# Fitting a minibinder to an Mth938-like protein

An aspartate on a helix of the target, the Mth938-like domain-containing protein from Profftella, places a negative charge beside a patch of isoleucine and leucine side chains. The starting design, a helical minibinder of 65 residues, meets it with a lysine and an arginine.

Target sequence: MELKKIINTKHQTIVAYTNYGVKFRNGIFYTKSFLVSPEIDPIFWSINKYNFLTKKDFIHISKFNPSVVILGTGNIQHFIHPKLTYILTQKNIGIECMNNQAACRTYNILVSDDIKAMLALILD

Starting binder: MSAKARHIPNAVLYAAAVQHMRRHGSTPALERERDSLRRKVEAYRAKHPRTGERLLRAAEAMVNQ

Modelled complex:
Amino acid sequence: MELKKIINTKHQTIVAYTNYGVKFRNGIFYTKSFLVSPEIDPIFWSINKYNFLTKKDFIHISKFNPSVVILGTGNIQHFIHPKLTYILTQKNIGIECMNNQAACRTYNILVSDDIKAMLALILD
Amino acid sequence: MSAKARHIPNAVLYAAAVQHMRRHGSTPALERERDSLRRKVEAYRAKHPRTGERLLRAAEAMVNQ
Repeated sequence: MELKKIINTKHQTIVAYTNYGVKFRNGIFYTKSFLVSPEIDPIFWSINKYNFLTKKDFIHISKFNPSVVILGTGNIQHFIHPKLTYILTQKNIGIECMNNQAACRTYNILVSDDIKAMLALILD
Repeated sequence: MSAKARHIPNAVLYAAAVQHMRRHGSTPALERERDSLRRKVEAYRAKHPRTGERLLRAAEAMVNQ
């Protein structure tokens, strides 16, 4: 008899953002960049500054097939050239760039409204 | 991407711009950004009055924490 694994998406919401990290509802605190969605636990991401983003990062993100990507580019919003994000546009995946505090707030609201969002958060 | 999914980022960014202007003052660039976001937020609320009001209040609450 296989035990059915229970996926609890409520643990994917963010309860605190600081300049040094992000705390999730399950109590885990992340100090390094990550990708997260309601269906996955946070995945560490080696990018620590917005200007190191490449097309390969967005190709990787696109494979999760979110409805929308919320990209937190750090303490302030930074412009991300459309050539980097084109794969998302081609797959009709939305992308919104903003500072990290706004990104966390936006992600929580999207998730609470049952939208398949992915948060990509860059922490230095 | 659904209309709601497109709207929620705009609502949060709008609420954040309004809060910033109240606390720190404004610039012409910030006012233009606030006005652009306001138009998008109001367009959504015209089509979805109850949902639009709920989402704007949620965005305001999250921003004011």

All structures and binding outcomes here are computed, and none has been measured. Each design mutates the running best, which at first is the starting binder.

## 1. Positions 8 and 54

With valine in place of Ile8 and tyrosine in place of Arg54, recognition of the target is predicted to deteriorate sharply. In the starting binder, Ile8 rests against target Ile109 and Leu110, while Arg54 forms a salt bridge with that aspartate, Asp113. The variant cannot be placed reliably. Lost nonpolar bulk, lost charge or both could be responsible.

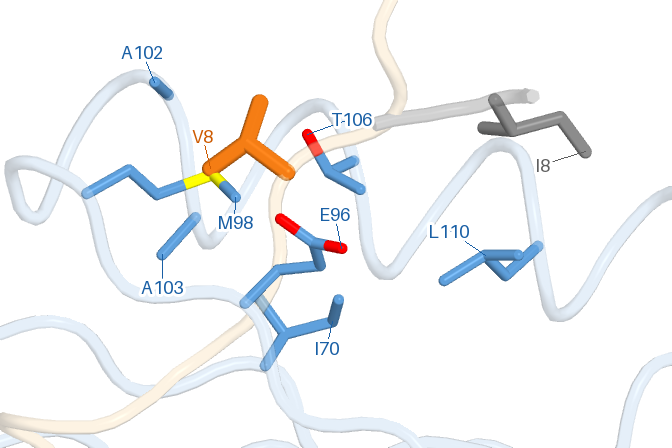
Valine (orange) in place of Ile8 (gray), overlaid on the earlier pose, with target residues including Thr106 and Leu110 in blue. In every panel, a dashed line is a polar contact in that particular model; a bond that most other predictions lack is treated as absent in the text.

## 2. Positions 26 and 62

As for alanine in place of Ser26 and glutamate in place of Met62, the binder ends up with far better predicted binding, and both mutations carry forward. Loop position 26 makes no lasting target contact. Glu62, like the methionine, lies against target Arg105 and Ile109 and keeps a backbone hydrogen bond to Arg105. An acid may suit that arginine, but the unchanged contacts do not explain the gain.

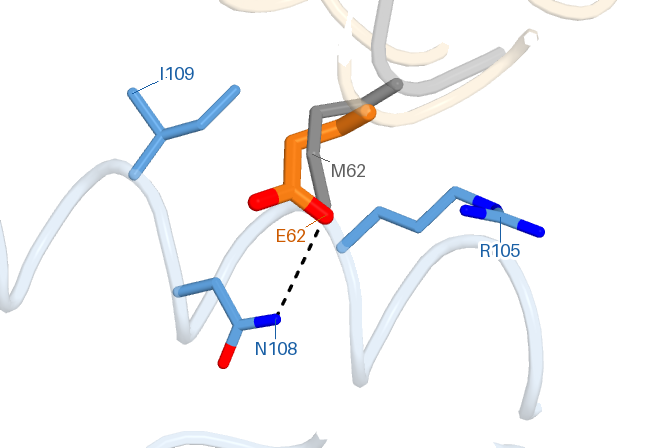
Glutamate in place of Met62, with target Arg105, Asn108 and Ile109.

## 3. Positions 21 and 40

The sequence containing isoleucine in place of Met21 and glycine in place of Lys40 is predicted to bind far more loosely. Neither position steadily touches the target, before or after. Both lie in helices, where flexible glycine and beta-branched isoleucine can be costly, so the binder's own fold may suffer.

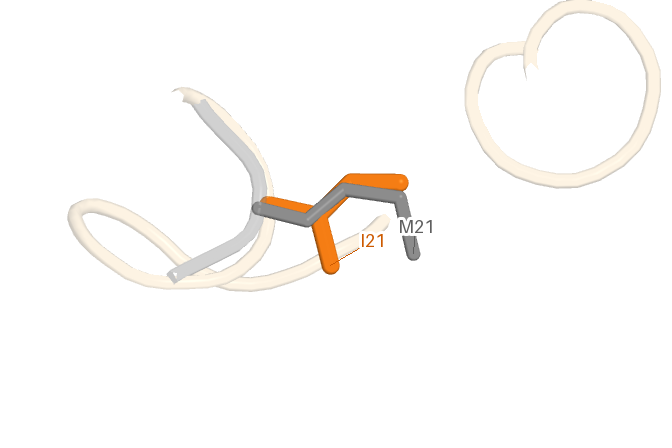
Isoleucine in place of Met21, with the old binder overlaid on the new pose and no target residue nearby.

## 4. Positions 12 and 62

In the variant with alanine in place of Val12 and aspartate in place of Glu62, modelled recognition is much poorer than in the running best. Val12 ordinarily meets target Thr106, and Glu62 meets target Arg105 and Ile109. Both replacements are shorter and may fail to reach this helix, though no dependable complex emerges to show it.

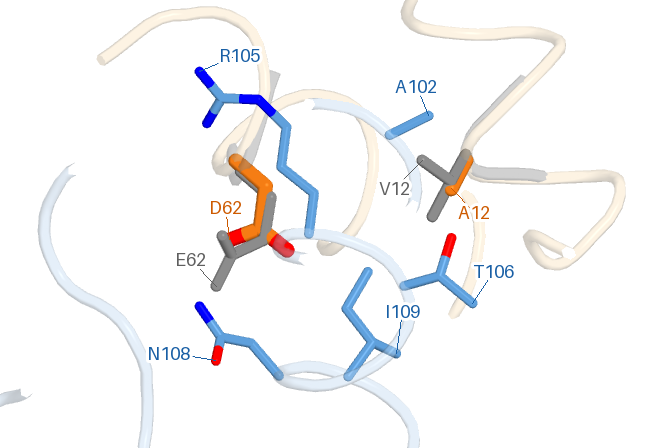
Aspartate in place of Glu62 and alanine in place of Val12, overlaid on the earlier pose near target Arg105, Thr106 and Ile109.

## 5. Positions 1 and 4

Serine in place of Met1, together with aspartate in place of Lys4, is predicted to weaken binding greatly. In the running best, Met1 covers target Val68 and Gly94, while Lys4 touches target Ile115 and pairs with Asp113. The variant's placement is uncertain, but it plausibly loses nonpolar contact and brings two negative charges together.

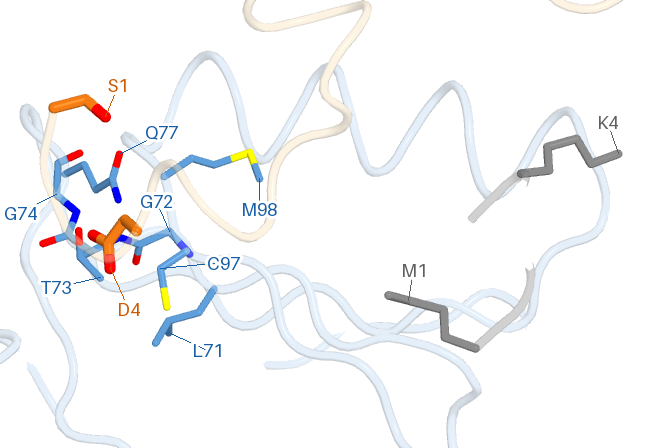
Serine in place of Met1 and aspartate in place of Lys4, overlaid on the earlier pose, with target residues including Leu71, Cys97 and Met98.

## 6. Positions 15 and 50

The expected effect on affinity of valine in place of Ala15 and glutamate in place of Arg50 is beneficial, and both join the running best. Neither residue holds a target contact, yet binder Ala58 now settles against target Ile109. A small adjustment of the helices could explain this, though neither mutation can be credited alone.

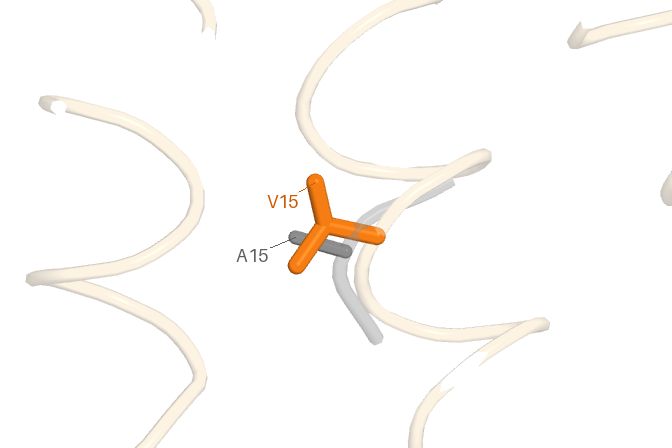
Valine in place of Ala15, with no target residue close enough to draw.

## 7. Positions 8 and 13

Should leucine replace Ile8 and tryptophan replace Leu13, recognition is expected to deteriorate severely. Ile8 fits against target Ile109 and Leu110, and Leu13 against target Met98. The variant has no trustworthy binding arrangement. Both replacements are hydrophobic, which suggests that shape or size matters along this face of helix 1.

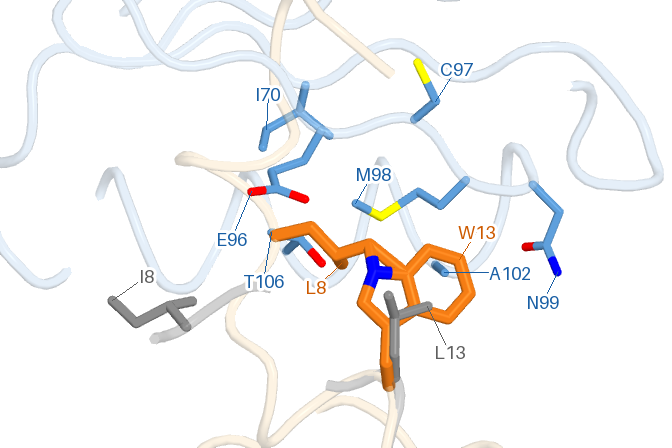
Tryptophan in place of Leu13 and leucine in place of Ile8, overlaid on the earlier pose near target Ile70, Met98 and Thr106.

## 8. Position 8

With tryptophan in place of Ile8, the binder ends up binding far worse in the prediction. Here a single mutation is enough to leave the complex uncertain. The large indole ring probably cannot fit where isoleucine meets target Ile109 and Leu110.

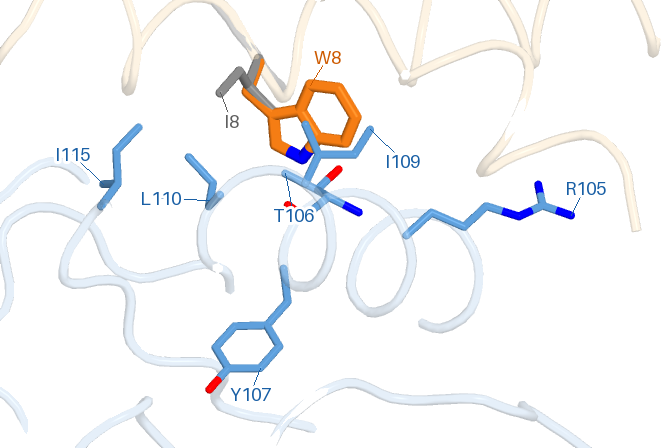
Tryptophan in place of Ile8, overlaid on the earlier pose near target Thr106, Ile109 and Leu110.

## 9. Position 63

The sequence containing leucine in place of Val63 is predicted to bind about as tightly as before, so valine stays. Either side chain leans on target Arg105. Binder Glu62 gains a salt bridge to that arginine and a hydrogen bond to target Asn108, a reminder that extra polar contacts need not improve a design.

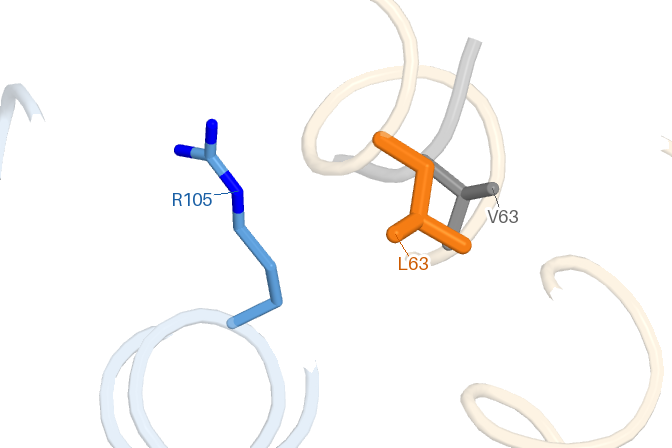
Leucine in place of Val63, beside target Arg105.

## 10. Positions 1 and 58

With alanine in place of Met1 and leucine in place of Ala58, computed recognition is much poorer than in the running best. Position 1 trades its contacts with target Val68 and Gly94 for a hydrogen bond between its backbone and that of target Asn92. Leu58 still touches target Ile109. The missing methionine or crowding by leucine could account for the decline.

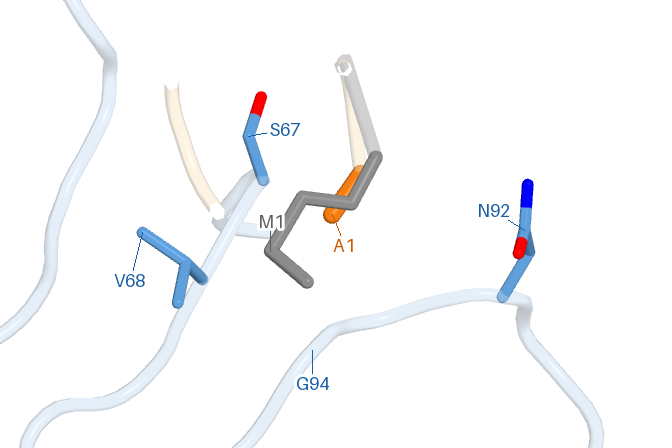
Alanine in place of Met1, with target Ser67, Val68, Asn92 and Gly94.

## 11. Position 40

Glycine in place of Lys40, now on its own, is predicted to weaken binding greatly. Lys40 has no regular partner on the target, yet the variant finds no convincing placement. Glycine may destabilize helix 2 and with it the support for the binding helices. It could also explain design 3 without any harm from Ile21.

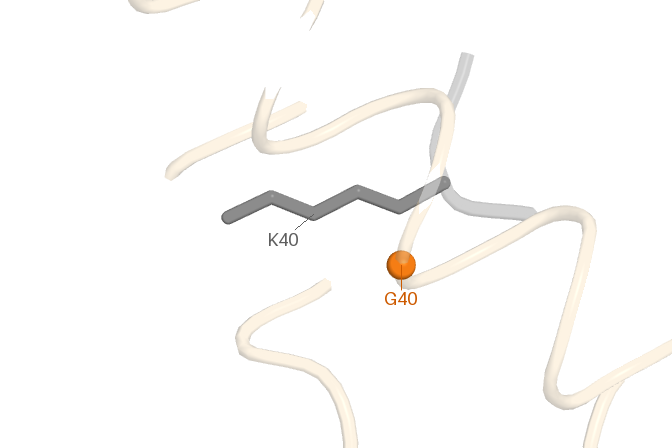
Glycine in place of Lys40, with no target residue in range.

## 12. Positions 26 and 30

Little effect on affinity is expected from serine in place of Ala26 and methionine in place of Leu30, and neither is kept. Both positions remain without stable target contacts. Unless the two effects cancel, the alanine introduced in design 2 is dispensable here.

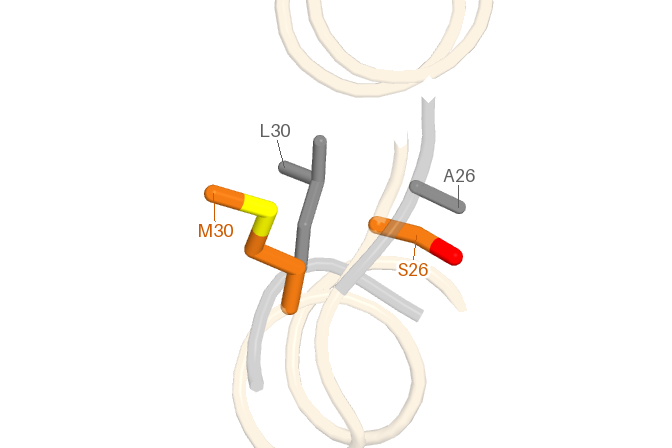
Serine in place of Ala26 and methionine in place of Leu30, with no target residue nearby.

## 13. Positions 5 and 59

Should valine replace Ala5 and glutamate replace Ala59, recognition is predicted to deteriorate steeply. Ala5 sits against target Ile115, and Ala59 just grazes target Ile109. The variant's pose is unresolved. Valine may be too bulky, or glutamate may bring a charge too near nonpolar surface.

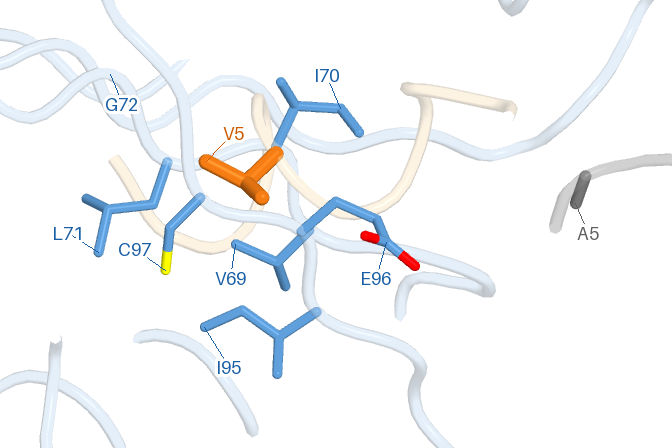
Valine in place of Ala5, overlaid on the earlier pose, with target residues including Ile70, Ile95 and Glu96.

## 14. Position 9

As for isoleucine in place of Pro9, the binder ends up with better predicted binding and becomes the running best. Proline contacts target Glu96 and Thr106, whereas isoleucine contacts Glu96 and Ile70, both on the target's strands. Binder Arg6 also gains a salt bridge with Glu96. Isoleucine probably helps through hydrophobic reach, and perhaps by giving helix 1 the backbone amide hydrogen that proline lacks.

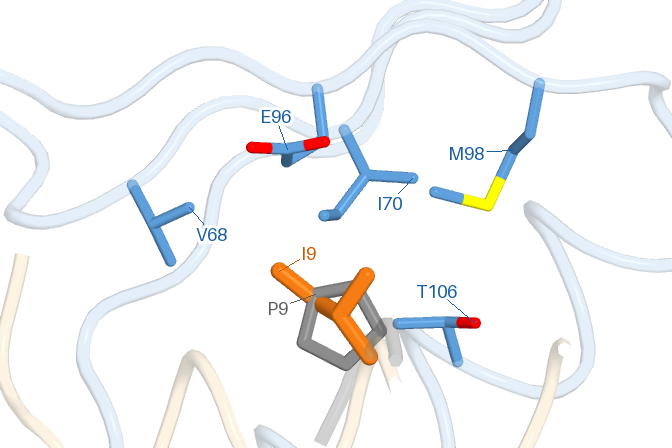
Isoleucine in place of Pro9, near target Ile70, Glu96 and Thr106.

## 15. Positions 9 and 50

The sequence containing proline in place of Ile9 and arginine in place of Glu50 is predicted to bind far more loosely. Position 9 swaps target Ile70 for Thr106 again, binder Arg6 loses target Glu96, and binder Leu13 leaves target Met98. This agrees with design 14, although restoring Arg50 may add to the damage.

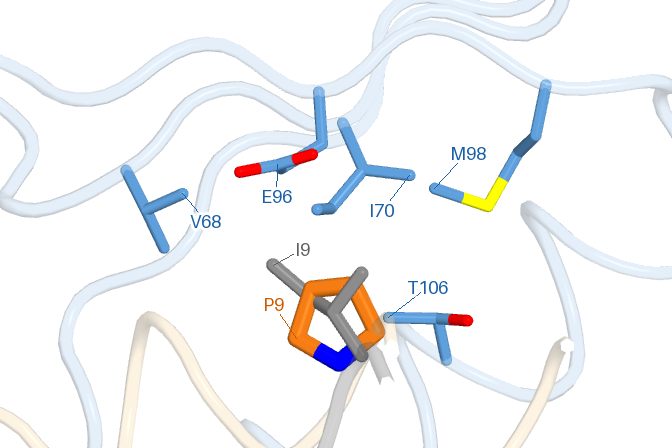
Proline in place of Ile9, near target Ile70, Glu96 and Thr106.

## 16. Position 1

In the variant with asparagine in place of Met1, modelled recognition is poorer than in the running best. Methionine spans target Val68, Gly94 and Glu96, while asparagine only brushes target Ile115. Binder Leu13 also loses target Met98. As the serine and alanine variants suggested, these strands seem to prefer a long nonpolar side chain.

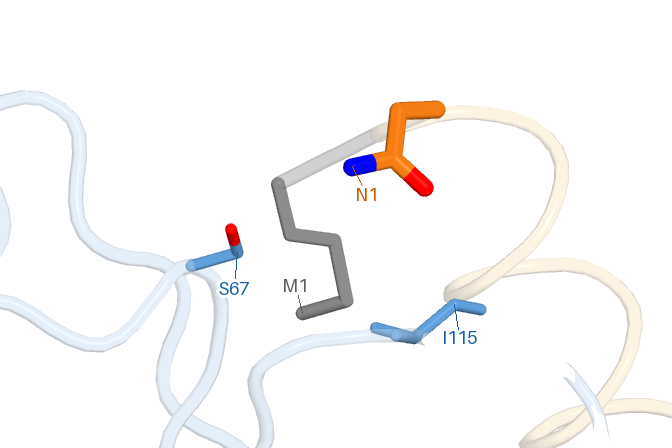
Asparagine in place of Met1, with the old binder overlaid on the new pose near target Ser67 and Ile115.

## 17. Positions 5 and 6

Glycine in place of Ala5, with lysine in place of Arg6, is predicted to weaken binding. Alanine's contact with target Ile115 gives way to glancing contacts with Leu110 and Ile115. Lysine, though still positive, drops the salt bridge to target Glu96, and binder Met1 slips off target Gly94. The missing methyl, the missing guanidinium or both may matter.

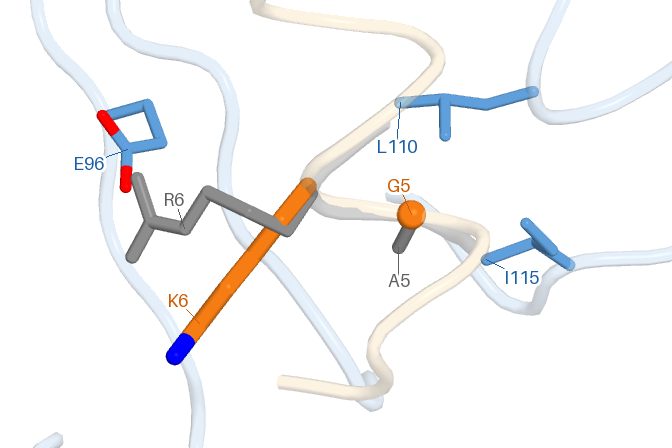
Glycine in place of Ala5 and lysine in place of Arg6, with target Glu96, Leu110 and Ile115.

## 18. Position 62

No appreciable effect on affinity is expected from methionine in place of Glu62, so glutamate stays. Both lie along target Arg105, Asn108 and Ile109, and methionine also reaches target Leu3 and Ile6. Negative charge therefore seems unnecessary here, and the large gain in design 2 remains unexplained.

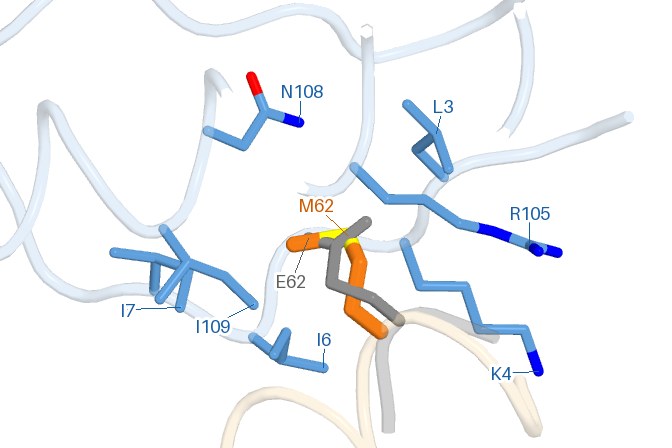
Methionine in place of Glu62, near target Leu3, Ile6, Arg105, Asn108 and Ile109.

## 19. Positions 6 and 54

With glutamate in place of Arg6 and asparagine in place of Arg54, recognition is expected to deteriorate. The respective salt bridges to target Glu96 and Asp113 disappear. Binder Ile9 gains target Thr106, while binder Met1 loses target Gly94. The lost charge pairs are a likely cause, though their shares cannot be separated.

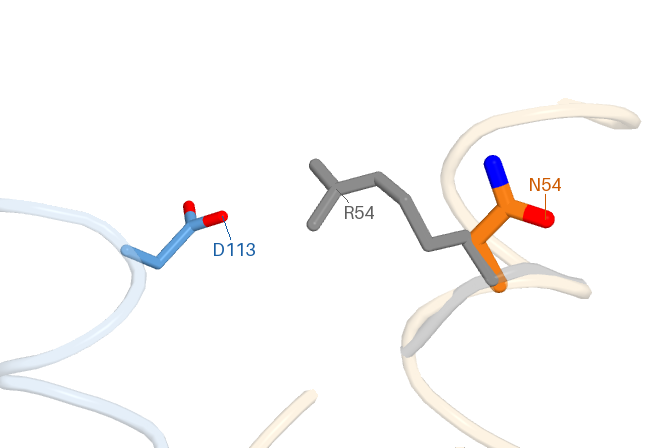
Asparagine in place of Arg54, with target Asp113.

## What the target wants

The best binder overall is design 14, which is predicted to bind far better than the start and has a confidently modelled interface. It carries Ile9, Val15, Ala26, Glu50 and Glu62.

Final binder: MSAKARHIINAVLYVAAVQHMRRHGATPALERERDSLRRKVEAYRAKHPETGERLLRAAEAEVNQ

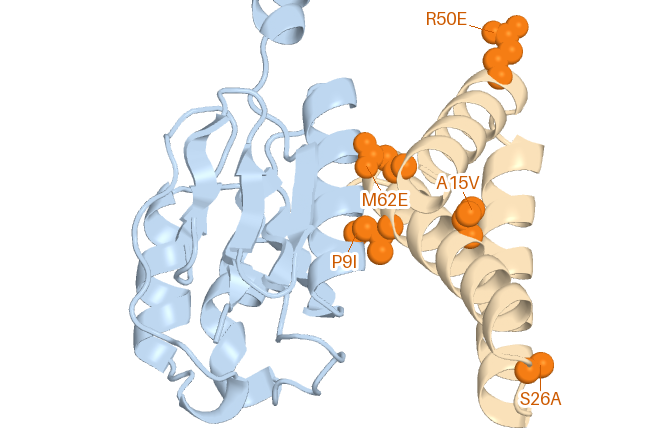
The final complex, with the target pale blue, the binder pale orange and the side chains that differ from the start as orange spheres.

The predictions favor a closely fitted nonpolar face at the binder's N terminus and along helix 1. Single mutations support Met1 over target Val68 and Gly94, Ile8 against target Ile109 and Leu110, and Ile9 reaching target Ile70. Paired mutations suggest, less firmly, keeping small Ala5 by target Ile115, Val12 by target Thr106 and Leu13 by target Met98.

Around that face, they favor positive side chains opposite the target's acids: Lys4 and Arg54 for Asp113, and Arg6 for Glu96. On helix 3, Ala58 meets target Ile109, while target Arg105 accepts glutamate or methionine at binder position 62 and valine or leucine at 63.

The predictions argue against a short side chain at binder position 1, a bulky ring at 8, proline at 9 and, probably, removing the salt bridges. They also disfavor glycine at 40, even though that helical position has no steady contact with the target.